The target was a DUF2185 domain-containing protein from Delftia.

Target sequence: MNNHSNLKSLQKEKCILAGSPESYPDESLQIGIALQTRGKQPITGMRANPENGTAGWYIWAGDYSEDPDFFQPIHISHVPDVWPALMPYLALAPGYRFIIDDEGYEDIWHEPVITKK

Starting nanobody, numbered sequentially along the chain: QVQLQESGGGLVQAGGSLRLSCAVSGIDFSTRVIYWYRQAPGKQRELVAIIMNSGGTYYADSAKGRFTISRDNTKNTVYLQMDNLKPEDTAVYYCNALQNLSNYWGQGTQVTVSS

This is the structural model for those sequences.
């Protein structure tokens, strides 16, 4: 009960601090998470434009990899169970990115939406 | 095409300093996050420092307090100032950028710290 109220307040707070529009994804949507990287530092997230059942997020820890299987599709409804640290940042609008760590580091910024190379 | 080119490596005695440069072309430098990594022989590549387009900086534990990352948007260049160098800092240092989830790497510059 209080978790949902507290979460939305935290998500709103991150958007305000970053100057981001609030863009709350439906929890049935999927995001790309490199689950095998959990426990590494720092955590990086990048939000592309949402497409076909996705909220546009790609999130990993430590080193990024171009392996085709690097990201696993995970429903947002499952994120609190598998990687709860991500939840405050998921309402940042497309084009926003974040880097956080387990010692309180946090940077949130916008990169212009760019077309596929 | 996106290109990153490192320079400034060399041989230095422990306690010394070096400044590495990473010249970036082929992308809009002012909007890019630039990473420094290093890789010692026989070890996995490890993150050293990040500079965000916001101006924020992040340092791995091994670099905190000794290394400083900075950028000069007029020269499209990122710097890594390395002070109080230790033999453990010996590695090839690489700069890296992501564009649309694609990695772009420089060729690396060798740093060798003698005891």
């Amino acid at each position: 009960m209080n978790n949902h109220s507290n979460l939305k307040s935290l998500q709103k707070e991150k958007c305000i601090l970053a100057g981001s529009p609030e863009s709350y994804p439906d929890e049935s949507l999927q995001i790309g998470i490199a689950l095998q990287t959990r426990g590494k530092q720092p955590i990086t997230g990048m939000r592309a434009n949402p497409e076909n059942g996705t909220a546009g997020w790609y999130i990993w820890a430590g080193d990024y990899s171009e392996d085709p299987d690097f990201f696993q599709p995970i429903h947002i409804s499952h994120v609190p169970d598998v990687w709860p640290a991500l939840m405050p940042y998921l309402a940042l609008a497309p084009g926003y990115r974040f880097i956080i760590d387990d010692e309180g580091y946090e940077d949130i910024w916008h990169e212009p939406v760019i077309t596929k190379k | 095409q996106v290109q990153l080119q490192e320079s400034g490596g060399g041989l230095v005695q422990a306690g010394g300093s070096l400044r590495l440069s990473c010249a970036v072309s082929g992308i809009d430098f002012s909007t890019r996050v630039i990473y420094w990594y290093r890789q010692a022989p026989g070890k996995q590549r490890e993150l050293v420092a990040i500079i965000m387009n916001s101006g924020g900086t992040y340092y791995a534990d091994s670099a905190k307090g000794r290394f400083t990352i900075s950028r000069d948007n007029t020269k499209n260049t990122v710097y890594l100032q390395m002070d109080n160098l230790k033999p453990e800092d010996t590695a090839v240092y690489y700069c890296n950028a992501l564009q649309n989830l694609s990695n772009y790497w420089g060729q690396g510059t060798q740093v060798t710290v003698s005891s």

All structures here were predicted, and every verdict on binding was computed from their interfaces rather than measured.

The first round, Y58M in the binder's CDR2, was predicted to be deleterious. The tyrosine had rested against target P42, D101 and Y105, and with methionine the complex could not be modelled with confidence. A flat ring probably suited that patch better than a flexible chain. The starting design remained the baseline.

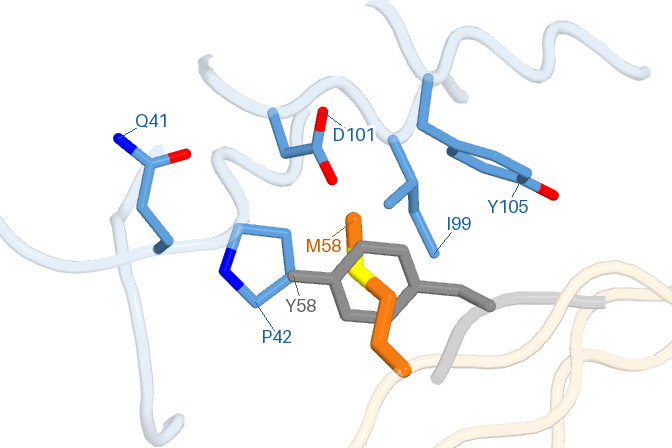
Y58M near target P42, D101 and Y105, with the old side chain gray, the new one orange and target residues blue. The close-ups each come from a single predicted structure, whose polar contacts are dashed; the discussion ignores those that don't recur across predictions.

L98G, in CDR3, gave a predicted loss and was dropped. The leucine had lain against target W60 and Y64, and the variant found no reliable placement. Glycine presumably left those aromatic rings uncovered, and may have loosened the loop too.

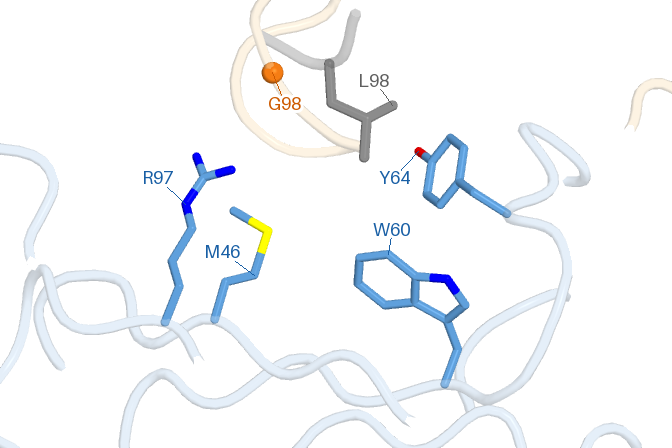
L98G beside target M46, W60, Y64 and R97.

With Q99L in CDR3, the modelled interface improved. Glutamine had only grazed target I114, whereas leucine packed against it, a natural pairing of aliphatic side chains. Binder R32 also reached I114 and hydrogen-bonded to the backbone of target P112. These gains apparently outweighed some lost CDR2 contacts, and Q99L entered the baseline.

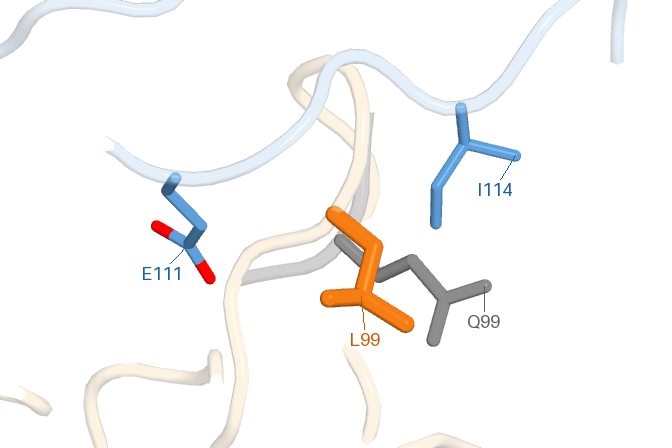
Q99L with target E111 and I114.

The next round combined S54T in CDR2 with N103S in CDR3, for a large predicted gain. Binder S54 had brushed target D107 and W109, and threonine brushed only W109. Serine at 103 kept the asparagine's packing and backbone hydrogen bond with target E66 but gave up Y64. These small shifts did not explain the gain, and neither substitution could be credited alone. Both were carried forward.

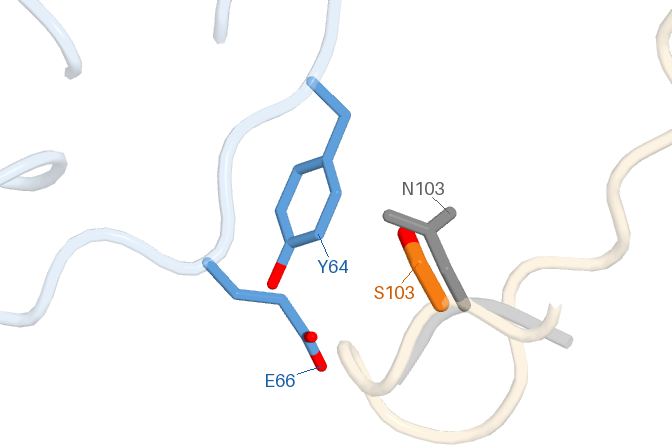
N103S next to target Y64 and E66.

M52S with Y58M, both in CDR2, made the binder much less likely to bind, by the model. Binder M52 had spread across target I99, D107 and W109, while serine offered just a hydrogen bond to D107. Methionine at 58 kept target P42 and Y105 but traded D101 for I99, and binder R32 lost several contacts. One polar bond seemed a poor exchange for broad packing, though Y58M had already been unfavorable alone. The baseline stood.

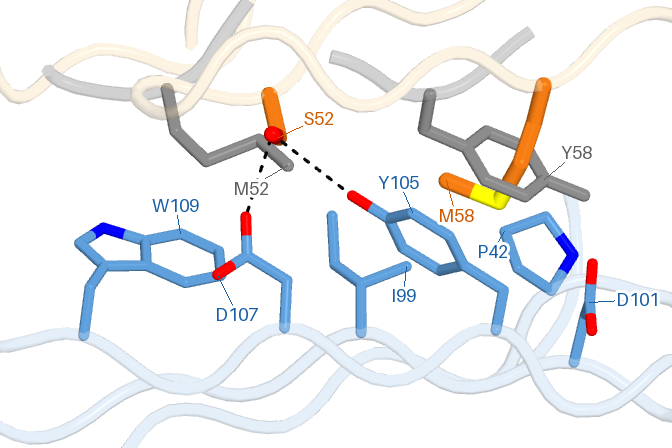
Y58M and M52S among target P42, I99, D101, Y105, D107 and W109.

Under M52D and N53S, again in CDR2, the modelled interface deteriorated sharply. Aspartate still touched target W109, but it lost I99 and put a negative charge beside D107. Binder N53 had hydrogen-bonded to target W109 and the backbone of H110, which serine scarcely reached. Repulsion and lost bonds could both have contributed, and the pair was discarded.

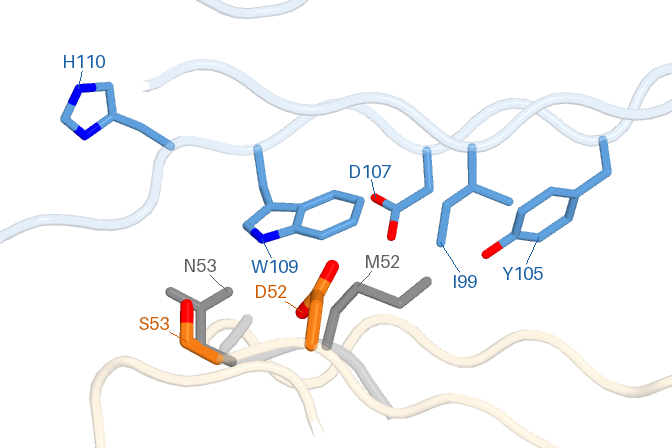
M52D and N53S facing target I99, D107, W109 and H110.

Pairing T31L in CDR1 with M52D was predicted to be very harmful. The threonine had sat against target P112 and the methionine against I99, D107 and W109. No dependable pose emerged, so the new contacts could not be read. The aspartate was again a suspect, the leucine's share was unknown, and neither was kept.

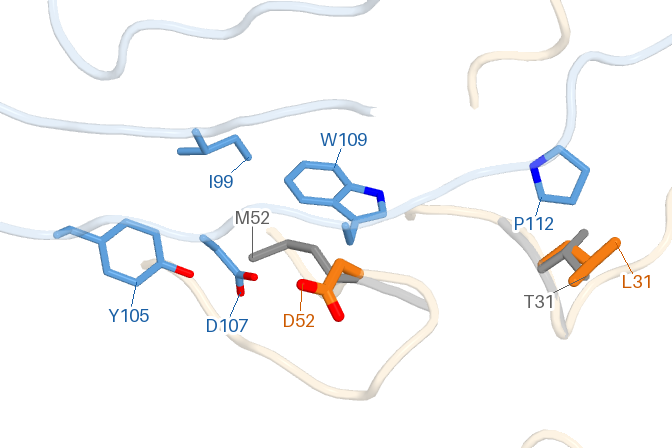
M52D and T31L laid onto the earlier design's pose, near target D107, W109 and P112.

N53S on its own produced a predicted loss. The hydrogen bonds to target W109 and the H110 backbone disappeared again, and new contacts from binder M52 and L98 did not compensate. Asparagine's longer amide side chain seemed necessary to span the gap, so it stayed.

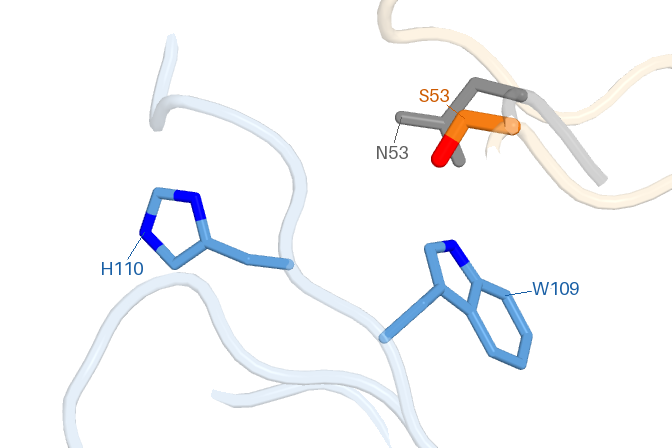
N53S opposite target W109 and H110.

Two CDR3 substitutions, L98F and L101V, were together predicted to be beneficial. Phenylalanine retained target W60 and Y64 and added M46, plausibly filling that hydrophobic patch more fully. Valine kept target Y58 and picked up A48, but relinquished M46, F71 and Y64, including a backbone hydrogen bond.

Binder T31 and R32 lost some contacts, while the framework became engaged. Binder Y37 hydrogen-bonded to the backbone of target Y64, the backbone of binder L47 bonded to target D63, and binder R45 formed a salt bridge with target E66. This round could not separate the two substitutions, and both joined the baseline.

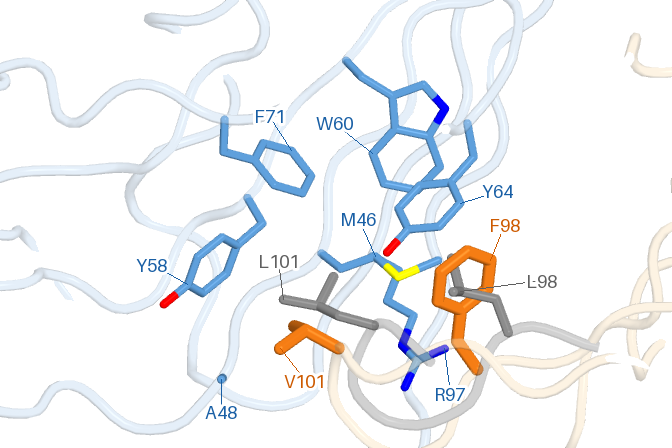
L101V and L98F amid target M46, A48, Y58, W60, Y64 and F71.

R32F in CDR1 with L99V in CDR3 was predicted to be roughly neutral. The arginine had formed a salt bridge with target E111 while lying close to the like-charged R97. Phenylalanine removed both interactions and packed against target E111, P112 and I114, and valine preserved the leucine's contact with I114. Gains and losses may have cancelled, and the baseline was unchanged.

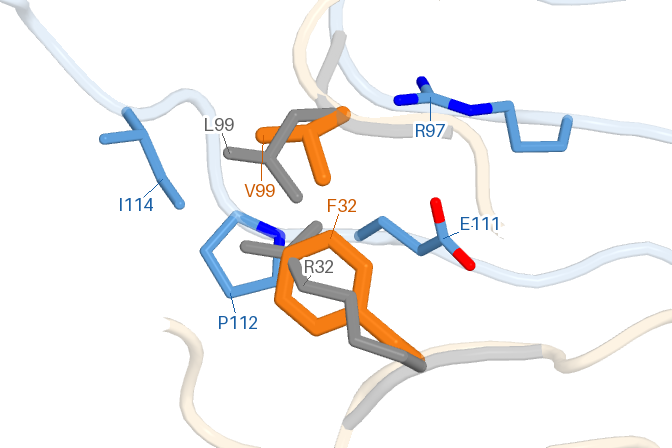
R32F and L99V with target R97, E111, P112 and I114.

F98L and N100D, both in CDR3, brought a large predicted loss and were rejected. Leucine still reached target M46, W60 and Y64. Aspartate kept the asparagine's contacts with target I114 but lost V113 and a backbone hydrogen bond to R97, which binder L98 now made instead. The framework bonds from binder Y37 and R45 also vanished, suggesting that a modest change in the loop had disturbed the wider fit.

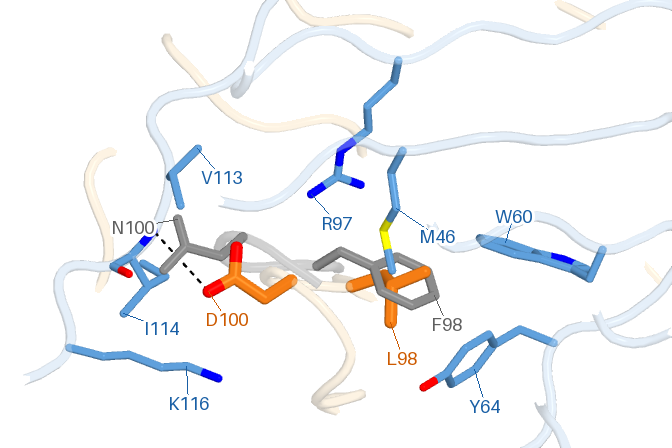
F98L and N100D near target M46, W60, Y64, R97, V113 and I114.

Tested alone, M52D was predicted to be strongly deleterious. Methionine's packing against target D107 and W109 gave way to two carboxylates in close proximity. This substitution was therefore enough by itself to spoil the modelled interface, probably through both repulsion and lost nonpolar surface. Methionine was retained.

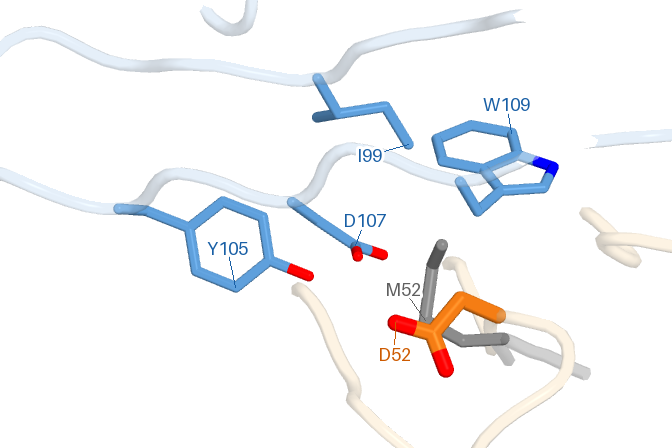
M52D beside target I99, Y105, D107 and W109.

With M52R and F98L, the design became far less likely to bind, by the model, and was set aside. Methionine had covered target D107 and W109, and phenylalanine M46, W60 and Y64; their replacements yielded no trustworthy pose. A positive charge might have been expected to suit D107, but it brought no evident benefit, although F98L confounded the comparison.

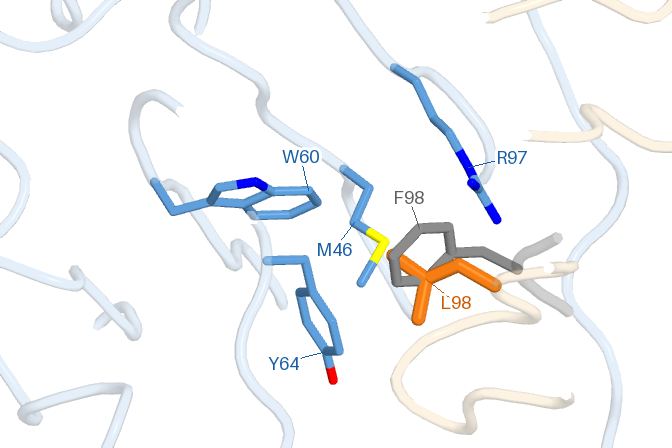
F98L against target M46, W60, Y64 and R97.

Y104L, at the end of CDR3, was predicted to be helpful. Neither tyrosine nor leucine made a stable contact with the target, so local packing against it offered no explanation. Elsewhere, binder T31 and R32 regained contacts with target P112, and binder Y58 hydrogen-bonded to target D101. The effect may have been indirect, through the way the loop sat. This variant became the baseline.

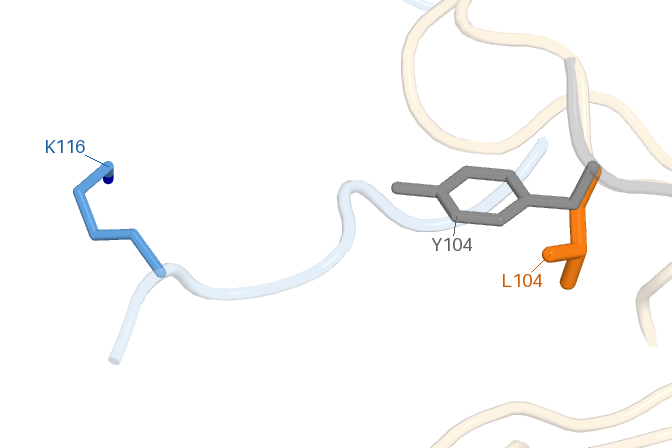
Y104L with target K116.

The modelled interface deteriorated markedly with Y35I in CDR1. The tyrosine had made only glancing contact with target M46, I99 and W109, yet the isoleucine variant could not be placed confidently. Such light contacts hardly accounted for the result; the ring may have supported the neighboring binder loops. Tyrosine stayed.

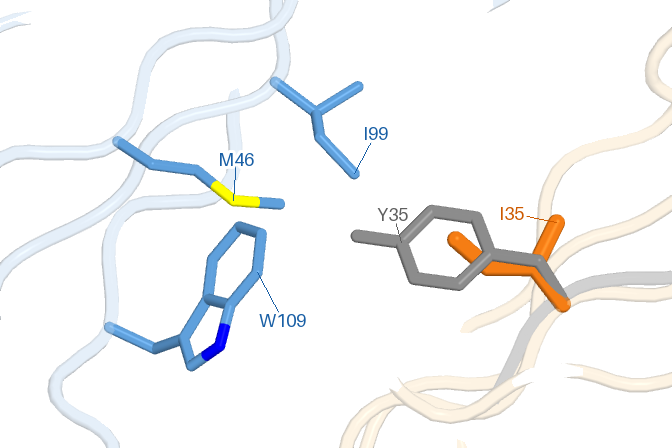
Y35I laid onto the earlier design's pose, near target M46, I99 and W109.

R32E in CDR1 with S103F in CDR3 resulted in a large predicted loss. The arginine had paired with target E111 and held P112 through packing and a bond to its backbone. The serine had touched target Y64 and hydrogen-bonded to E66. The variant had no convincing pose and was dropped. Glutamate may have repelled E111, and phenylalanine could not supply the serine's hydroxyl, but their effects were not separable.

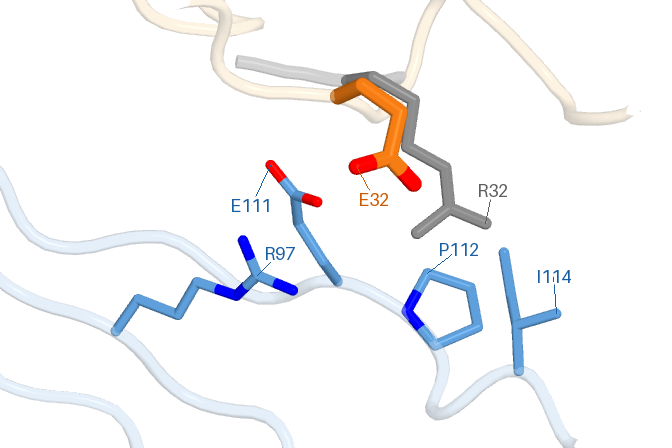
R32E among target R97, E111, P112 and I114.

Reverting F98L alone was predicted to be very harmful. Leucine kept target W60 and the backbone bond to R97 but lost M46 and Y64. Binder Y37 lost its bond to the Y64 backbone and its contact with target D63, and new contacts from binder V101 did not make up for this. The result isolated the value of F98 in this background, where its larger ring probably helped seat the framework. It remained in place.

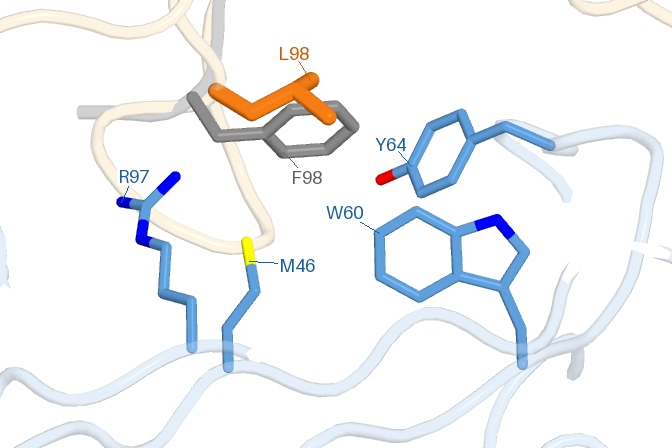
F98L with target M46, W60, Y64 and R97.

T57V with Y58K, in CDR2, was predicted to be deleterious. Valine lost the threonine's faint contact with target Y105. Lysine still lay against target P42, D101 and Y105, and replaced the tyrosine's hydrogen bond to D101 with a salt bridge. Charge pairing apparently could not substitute for the ring, although T57V may have shared the blame. Neither was adopted.

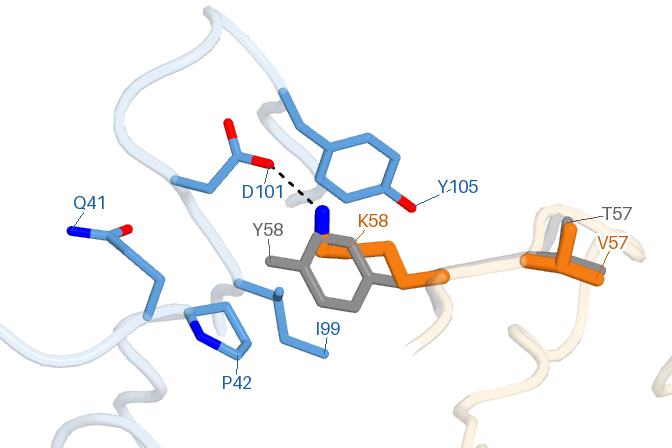
Y58K and T57V near target P42, D101 and Y105.

The best design was thus the baseline established by Y104L, carrying S54T, L98F, Q99L, L101V, N103S and Y104L. Its interface was modelled with confidence, and it was predicted to be far more likely to bind than the starting nanobody.

Final sequence: QVQLQESGGGLVQAGGSLRLSCAVSGIDFSTRVIYWYRQAPGKQRELVAIIMNTGGTYYADSAKGRFTISRDNTKNTVYLQMDNLKPEDTAVYYCNAFLNVSSLWGQGTQVTVSS

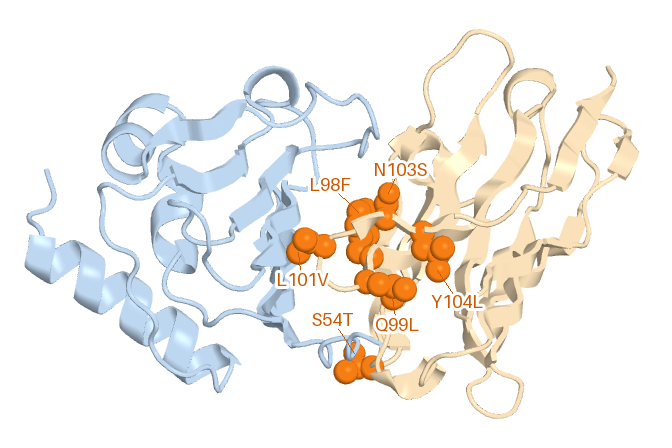
The final complex, with the target pale blue, the binder pale orange and the side chains that differ from the start as orange spheres.

The predictions favored a binder that covered this target's hydrophobic patches closely. In CDR3, that meant phenylalanine at 98 against target M46, W60 and Y64, and an aliphatic residue at 99 against I114. Alongside them, the best design had N100 at target V113 and I114, V101 at M46, A48 and Y58, and a small polar S103 at E66, though these were only ever changed in pairs. Leucine was preferred to tyrosine at 104, and binder Y37, R45 and L47 extended the interface to target D63, Y64 and E66.

In CDR2, the model preferred nonpolar methionine at 52 across target D107 and W109, asparagine at 53 for hydrogen bonding, and tyrosine at 58 over P42, D101 and Y105. In CDR1 it favored keeping Y35, while position 32, facing target E111 and P112, accepted arginine or, alongside L99V, phenylalanine. The predictions argued most clearly against an acid at 52, a smaller side chain at 53 or 98, and removing the ring at 35 or 58. An added polar bond or salt bridge did not rescue variants that had given up methionine at 52 or tyrosine at 58.